Researcher: The target is a Nudix hydrolase domain-containing protein from Actinomycetes, possibly just one domain of it: MTSTEQPTAKFSRIKIRTGALVFCGDQVALIRRDRAGSTHYTPPGGNVEPGEDLDQALARELHEELGLDVGQAEGGELLWVVDQCLTRPGPTPPPRKLHLIYRLHVTDAVRATLAEQELDELPDGSHEVGVIEWIDYRKTADLPVFPPIGPALAALADPRTSVPDAALAAVTDENYTWV

The starting design is a 66-residue minibinder: MTKIQKALIIIAKHVKEELFPRYGLKGYVEIHDDLTISIVSNSEDAENIAKKITEEIGFKIYYEKD

Structure prediction before any mutation:
């Protein structure tokens, strides 16, 4: 059961996304995307593909987007669950998305091997560039991070602080406005 | 209850509440200690439907006969 379901059942589809906050010291890797007068940041990650378990999906996405071999990282625990139940303007409603956000740590040496950008191939064969930025995690509260975990991320006492077993609040049309 | 178990419950509820009616399935959804989800059903096409659900949501949904 969702905690923020719309009065009409608009979310008959669901997508499961895995992503990670990859720390190097106090800095966390986020992907910046600039589109049509706006900027947003996301943790590296993407949809679970058919037949993958969650660890497989996470490992594949981190390799694809950062060039990271998860065997070279420490951690790997699930940090946050975000249930996204948002509508959007447009020809089709988006699916409900369940974000599973893990936490990993890398050394300076591993960080030096990672990608500085990632390329999404568009349907026309062109590419869209995401810039991998290493950002002090304490400065994320005011960044346009999606899912909107920036305030929770900035509130961590340190990058390794134990996080309670509470899911973050669901993201709904009542508490979120698209930019 | 752990964060991952909460996530699996959300997935399982979606499967039971939205996908069972869509496909005309009867039965229930089970979450196992190894963090897998099964549909448990004697409906005739249930195994193929589990595969279709896996294709739709990505996360592997297993099939078990009741």

How does it sit on the target?

Modeller: All the structures and outcomes here are computed predictions, not measurements. The binder's first helix lies along a hydrophobic patch that includes target Ile14, Ile16, Leu78, Val81 and Leu98, while binder Lys3 forms a salt bridge with target Asp165. The second helix and the following loop meet target Ile14, Lys15, Pro50, Gly51 and Leu54.

Researcher: In that loop, binder Phe59 rests against target Leu54. Is complex formation favoured or disfavoured by F59V?

Modeller: Disfavoured in the prediction, so the starting design remains the parent sequence, the one we build on. The variant has no reliable placement on the target. Valine may be too short to reach Leu54.

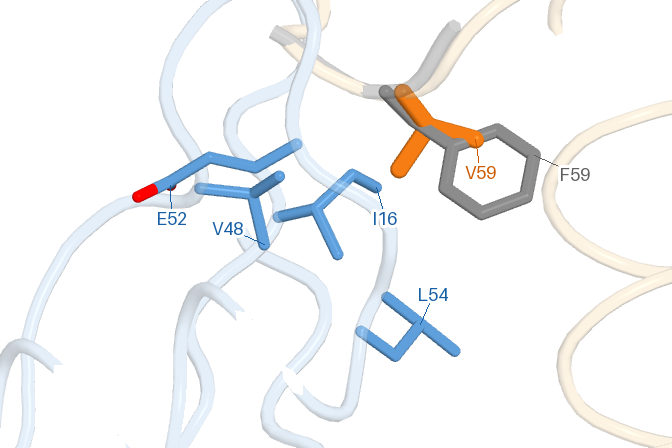
F59V beside target Ile16, Val48, Glu52 and Leu54, with the old side chain grey, the new one orange and target residues blue. Only one of the repeated predictions is pictured each time, with dashes for its possible hydrogen bonds; the discussion ignores those that don't recur across predictions.

Researcher: Binder Ile11, in the first helix, contacts target Ile16 and Leu98. How does I11A stack up against the parent sequence?

Modeller: Far behind it on predicted binding, with no dependable pose. Alanine probably leaves a gap where isoleucine fills the hydrophobic interface.

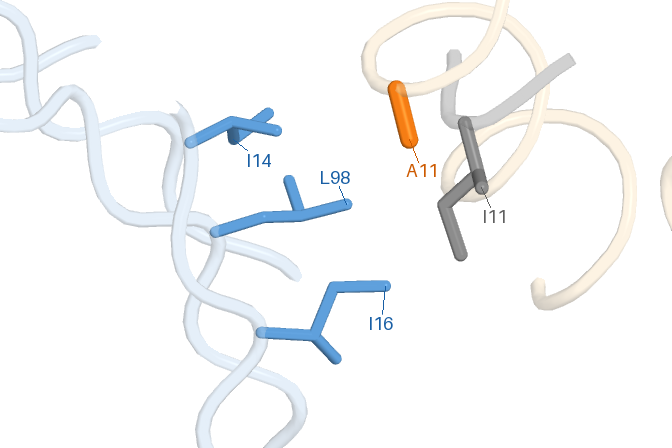
I11A with target Ile14, Ile16 and Leu98.

Researcher: Binder Ile10, Glu55 and Phe59 touch target Leu98, Pro50 and Leu54, respectively. Does I10D/E55L/F59Y improve or worsen binding?

Modeller: It is predicted to worsen it greatly, and the bound arrangement is uncertain. A charged aspartate against leucine is a plausible cost, but the three effects cannot be separated.

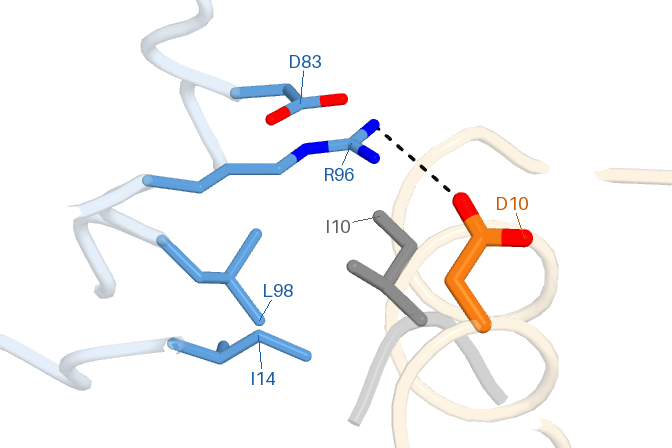
I10D with target Ile14, Asp83, Arg96 and Leu98.

Researcher: Binder Glu18, in the first helix, only grazes target Ser12. What is the expected effect of E18Y?

Modeller: It is expected to enhance binding greatly, and E18Y joins the parent sequence. Tyrosine packs against target Ser12, while binder His14 gains a hydrogen bond to target Arg96 and loses contact with target Arg13. The broad ring may cover this edge of the site better than a flexible, charged glutamate.

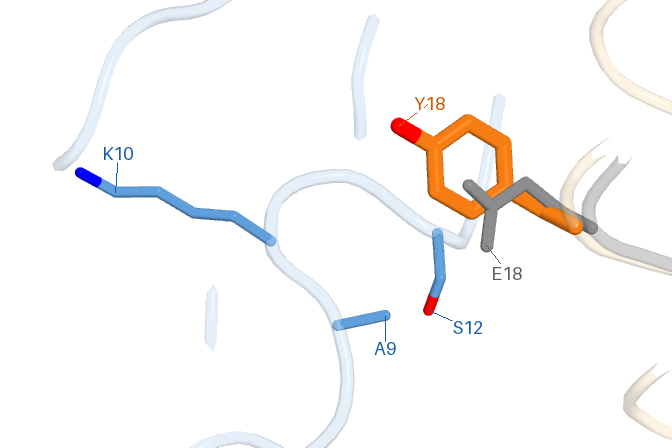
E18Y with target Ala9, Lys10 and Ser12.

Researcher: Binder Ala7, on the same helix, sits against target Val81 and Leu100. Would A7T be preferred over the parent sequence?

Modeller: No, the parent sequence is predicted to bind far better. The variant cannot be placed with confidence. Threonine's branched, polar side chain may crowd this nonpolar spot, and it generally suits helices less well than alanine.

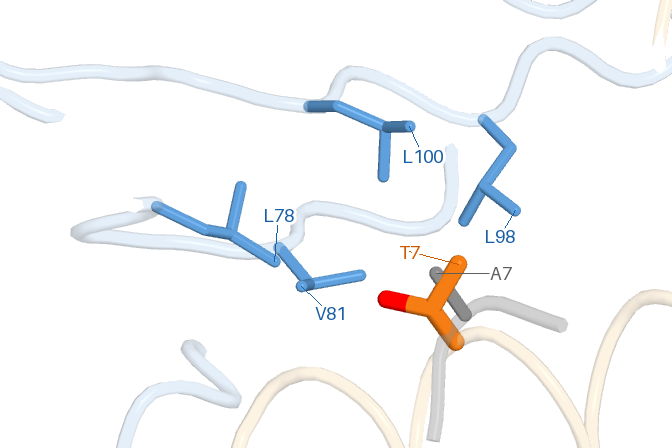
A7T with target Leu78, Val81, Leu98 and Leu100.

Researcher: In the second helix, binder Glu56 hydrogen-bonds through its backbone to target Lys15. Does E56N favour or disfavour complex formation?

Modeller: It strongly disfavours it, as modelled. Asparagine keeps the backbone bond, while distant binder Lys3 gains contact with target Ala166 but loses its bonds to target Pro164 and Asp165. The local contacts don't explain the drop, though removing a negative charge near Lys15 might matter.

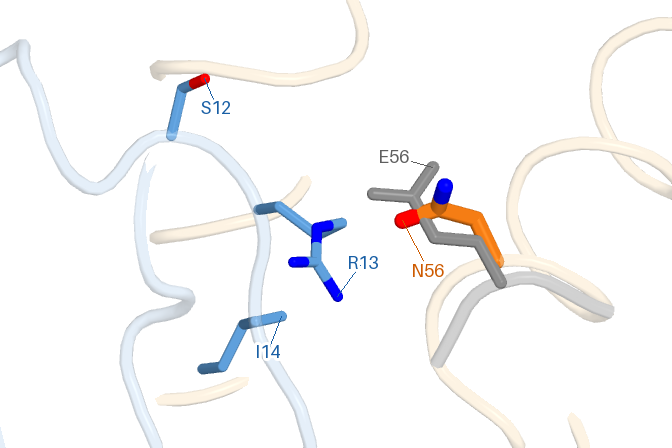
E56N with target Ser12, Arg13 and Ile14.

Researcher: Binder Ala7 touches target Val81 and Leu100, binder Ile10 touches target Leu98, and binder Lys60 in the loop has no consistent partner. How does A7F/I10N/K60N compare with the parent sequence?

Modeller: Far behind it in the prediction, without a trustworthy pose. Crowding at position 7 or lost hydrophobic packing at position 10 could contribute, but neither is isolated here.

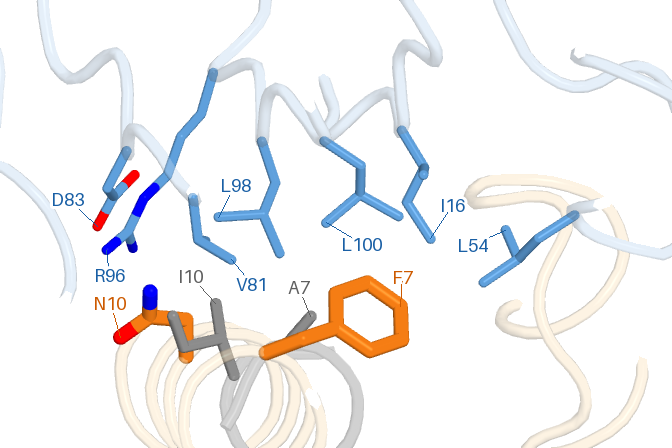
A7F and I10N with target residues including Val81, Leu98 and Leu100.

Researcher: Can you tell me whether A7W alone, at that same contact with target Val81 and Leu100, improves or worsens binding?

Modeller: It worsens predicted binding sharply. Tryptophan keeps both contacts and also reaches target Leu54, Leu78 and Leu98. Binder Lys6 gains a salt bridge to target Asp165, but binder Lys3 trades contacts with target Leu79, Pro164 and Asp165 for one with Ala166. The bulky ring may displace the helix despite touching more residues. Every replacement so far is consistent with position 7 needing to stay small.

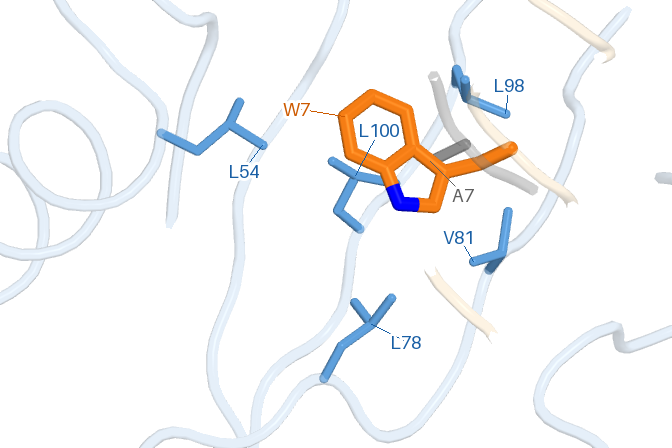
A7W with target Leu54, Leu78, Val81, Leu98 and Leu100.

Researcher: Binder His14 touches target Ser12 and Ile14, with hydrogen bonds to the target's Ser12 backbone and Arg96. Binder Glu56 and Phe59 meet target Lys15 and Leu54. What should I expect from H14Y/E56G/F59I?

Modeller: It is expected to diminish binding greatly, and no reliable pose emerges. Glycine could loosen the second helix, although any of the three mutations may contribute.

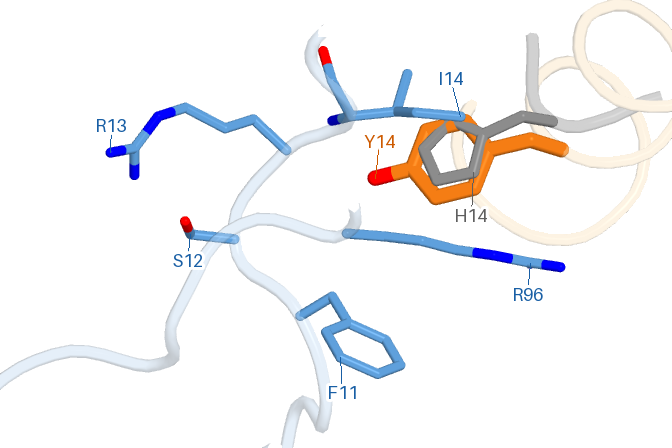
H14Y with target Phe11, Ser12, Arg13, Ile14 and Arg96.

Researcher: Binder His14 and Phe59 have those same contacts, while binder Asp34, in a loop, makes no lasting contact. Would H14Y/D34N/F59V be preferred over the parent sequence?

Modeller: Yes, it is predicted to bind better, so all three mutations join E18Y in the parent sequence. Binder Tyr14 nestles among target Ile14, Ile16, Asp83, Arg96, Lys97 and Leu98, hydrogen-bonding to Asp83 and the Lys97 backbone. Binder Val59 meets target Ile16, binder Tyr18 gains target Phe11, and binder Lys3 rearranges its contacts. Binder Asn34 still has no steady partner.

Tyrosine plausibly suits this pocket by offering a ring to its nonpolar walls and a hydroxyl to its polar groups. Still, no single mutation can take the credit. F59V fares worse alone in the starting design, and H14Y also appears in a losing combination, so context seems to matter.

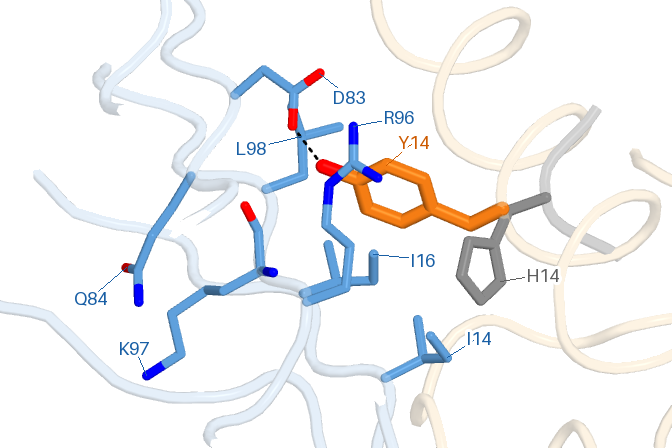
H14Y with target Ile14, Ile16, Asp83, Gln84, Arg96, Lys97 and Leu98.

Researcher: In the loop, binder Gly58 shares a backbone-to-backbone hydrogen bond with target Gly51. Is complex formation favoured or disfavoured by G58L?

Modeller: Heavily disfavoured in the prediction, with the binder's placement left uncertain. Such a close backbone approach may need glycine's flexibility and lack of a side chain.

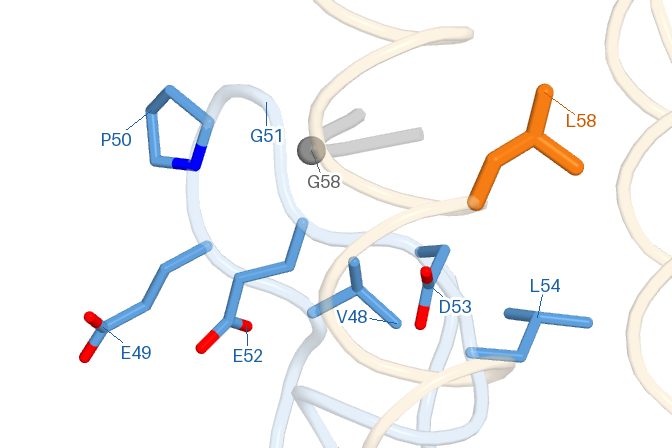
G58L laid onto the parent sequence's pose, with target residues Val48 through Leu54.

Researcher: Nearby, binder Lys60 just brushes target Glu52. How does K60R stack up against the parent sequence?

Modeller: Roughly level on predicted binding, so lysine stays. Arginine lies against target Gly51 and hydrogen-bonds to its backbone. The charge is unchanged, and the new bond may do little more than replace one with water.

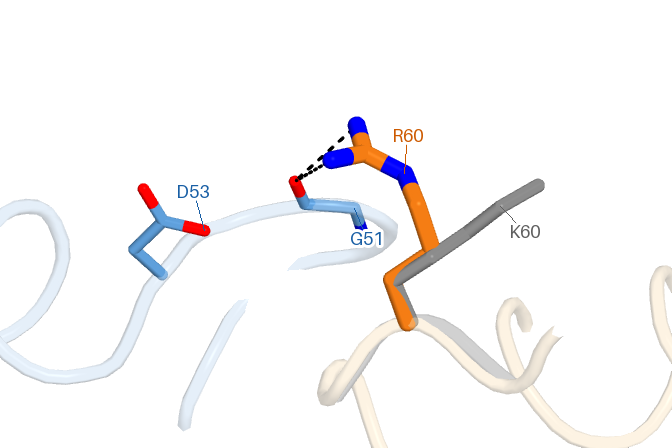
K60R with target Gly51 and Asp53.

Researcher: Binder Ile11 contacts target Ile16 and Leu98, binder Glu56 hydrogen-bonds to target Lys15 and the Ile14 backbone, and binder Ile57 leans on target Ile14. Does I11S/E56D/I57S improve or worsen binding?

Modeller: It is computed to worsen it severely, with no convincing pose. Replacing both isoleucines with small polar residues probably strips away hydrophobic packing. That agrees with I11A, though each mutation's share is unknown.

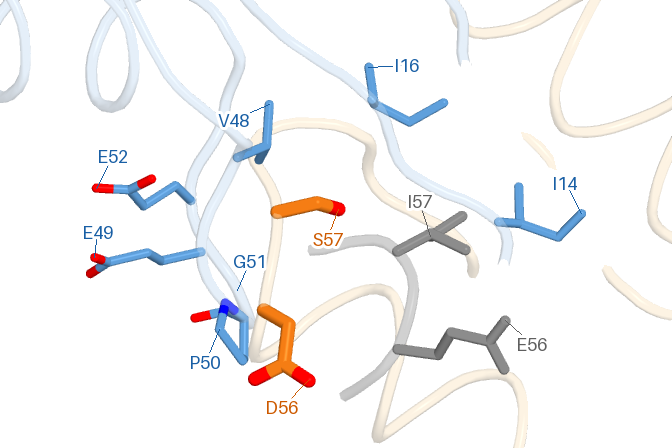
E56D and I57S laid onto the parent sequence's pose, with target Ile14, Ile16 and Val48 through Glu52.

Researcher: Binder Arg22, in the first helix, touches target Thr8 and hydrogen-bonds to the backbone of target Ser12. What is the expected effect of R22W?

Modeller: It is expected to diminish binding greatly, and the variant's position is unresolved. A rigid indole probably cannot reproduce arginine's long, flexible reach to that backbone.

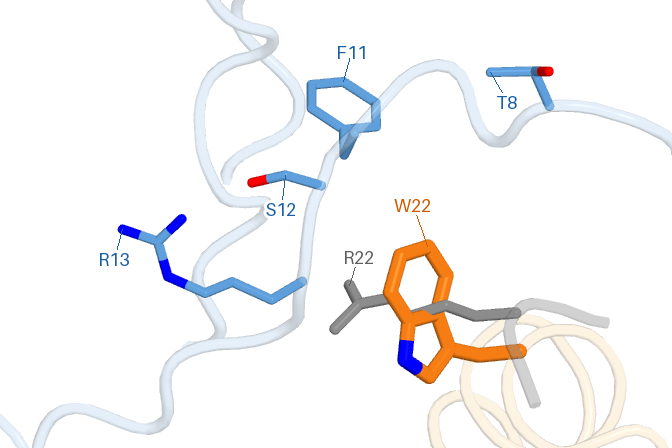
R22W with target Thr8, Phe11, Ser12 and Arg13.

Researcher: Binder Tyr18 lies against target Phe11, Ile14 and Arg96, hydrogen-bonding to the arginine, and binder Ile11 and Arg22 have the contacts just described. Would I11M/Y18F/R22E be preferred for engaging the target?

Modeller: No, the parent sequence has far better predicted binding. The variant lacks a reliable pose. Phenylalanine removes a hydroxyl, glutamate reverses a charge and methionine reshapes a hydrophobic contact, and any of these could be responsible.

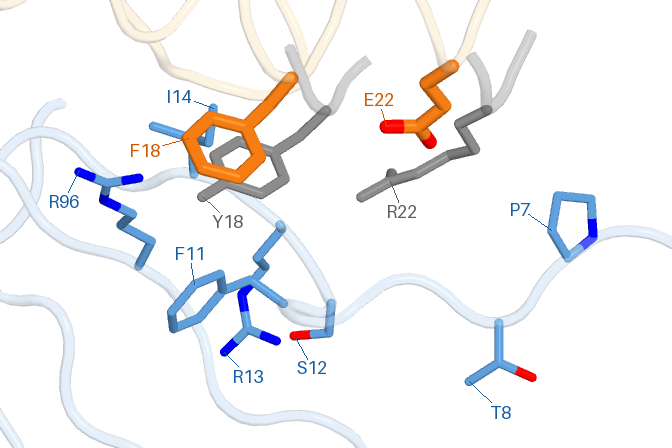
Y18F and R22E with target residues including Thr8, Phe11, Ser12, Ile14 and Arg96.

Researcher: Binder Tyr14 occupies the pocket by target Asp83 and Lys97, binder Tyr18 meets target Phe11, Ile14 and Arg96, and binder Val59 touches target Ile16. Does Y14H/Y18E/V59F favour or disfavour complex formation?

Modeller: It is predicted to disfavour it strongly. Binder His14 contacts only target Arg13 and Ile14, binder Glu18 scarcely reaches target Phe11, and binder Phe59 returns to target Leu54. Binder Lys3 and Ala7 gain some packing, but binder Leu19 and Glu56 lose target Ile14, and binder Gly58 loses its bond to target Gly51. This variant is the starting design plus D34N, which suggests that the gains come from positions 14, 18 and 59 as a group.

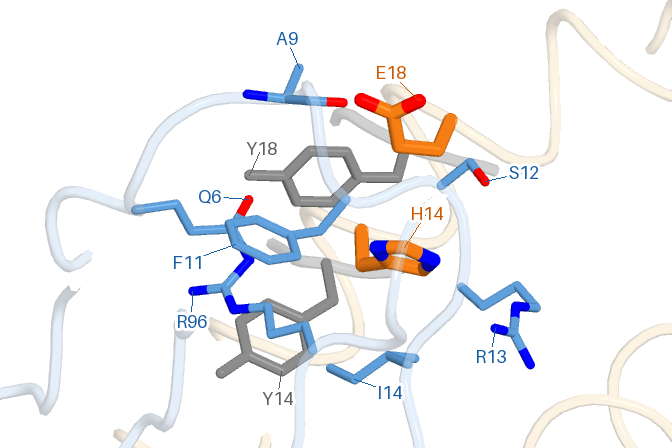
Y14H and Y18E with target residues including Phe11, Ser12, Arg13, Ile14 and Arg96.

Researcher: Binder Ile4, early in the first helix, touches target Leu78, while binder Glu56 bonds to target Ile14 and Lys15, and binder Ile57 rests on target Ile14. Does I4F/E56G/I57N improve or worsen binding?

Modeller: It worsens modelled binding by a wide margin and yields no dependable pose. Extra bulk at position 4, a looser second helix or a polar residue against target Ile14 might each contribute.

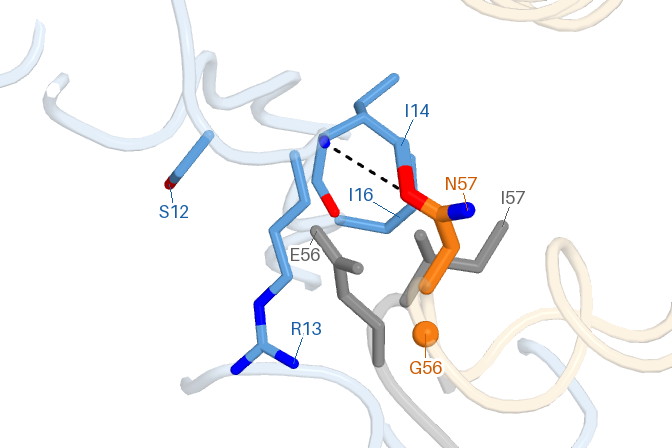
I57N and E56G with target Ser12, Arg13, Ile14 and Ile16.

Researcher: Which design is best overall?

Modeller: The one carrying H14Y/E18Y/D34N/F59V, which has a confidently modelled interface and is predicted to bind far better than the start: MTKIQKALIIIAKYVKEYLFPRYGLKGYVEIHDNLTISIVSNSEDAENIAKKITEEIGVKIYYEKD

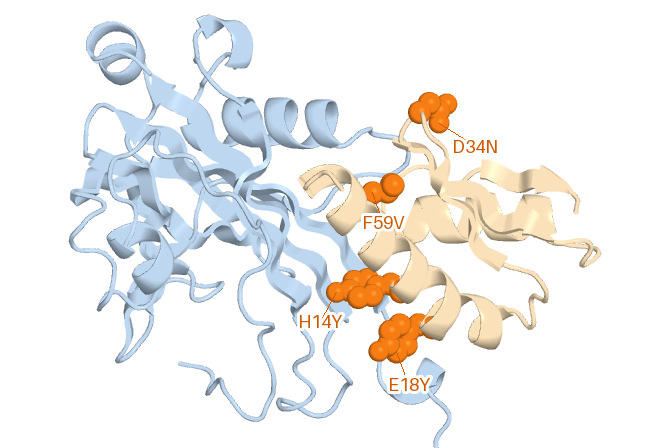
The whole final complex, with the target pale blue, the binder pale orange and side chains that differ from the start as orange spheres.

Researcher: What does this target want from a binder?

Modeller: The predictions favour a hydrophobic helix face, with binder Ile4, Ile10 and Ile11 covering target Leu78, Leu98 and Ile16, and a small alanine at position 7. Further along, they favour tyrosines that both pack and hydrogen-bond, at position 18 by target Phe11 and Arg96 and, in the combination that includes binder Val59, at position 14 by target Asp83 and Lys97. Polar contacts flank this face, from binder Lys3 and Lys6 near target Val163 and Asp165 to binder Arg22 at target Ser12.

In the second helix and loop, the favoured design keeps Glu56 and Ile57 against target Ile14, Gly58 against target Gly51, and Val59 against target Ile16. The predictions argue against enlarging binder Ala7 or Gly58, shrinking Ile11, or replacing Arg22 with tryptophan or Glu56 with asparagine. Polar replacements for binder Ile10 and Ile57 also look unfavourable, though that evidence comes only from combined mutations.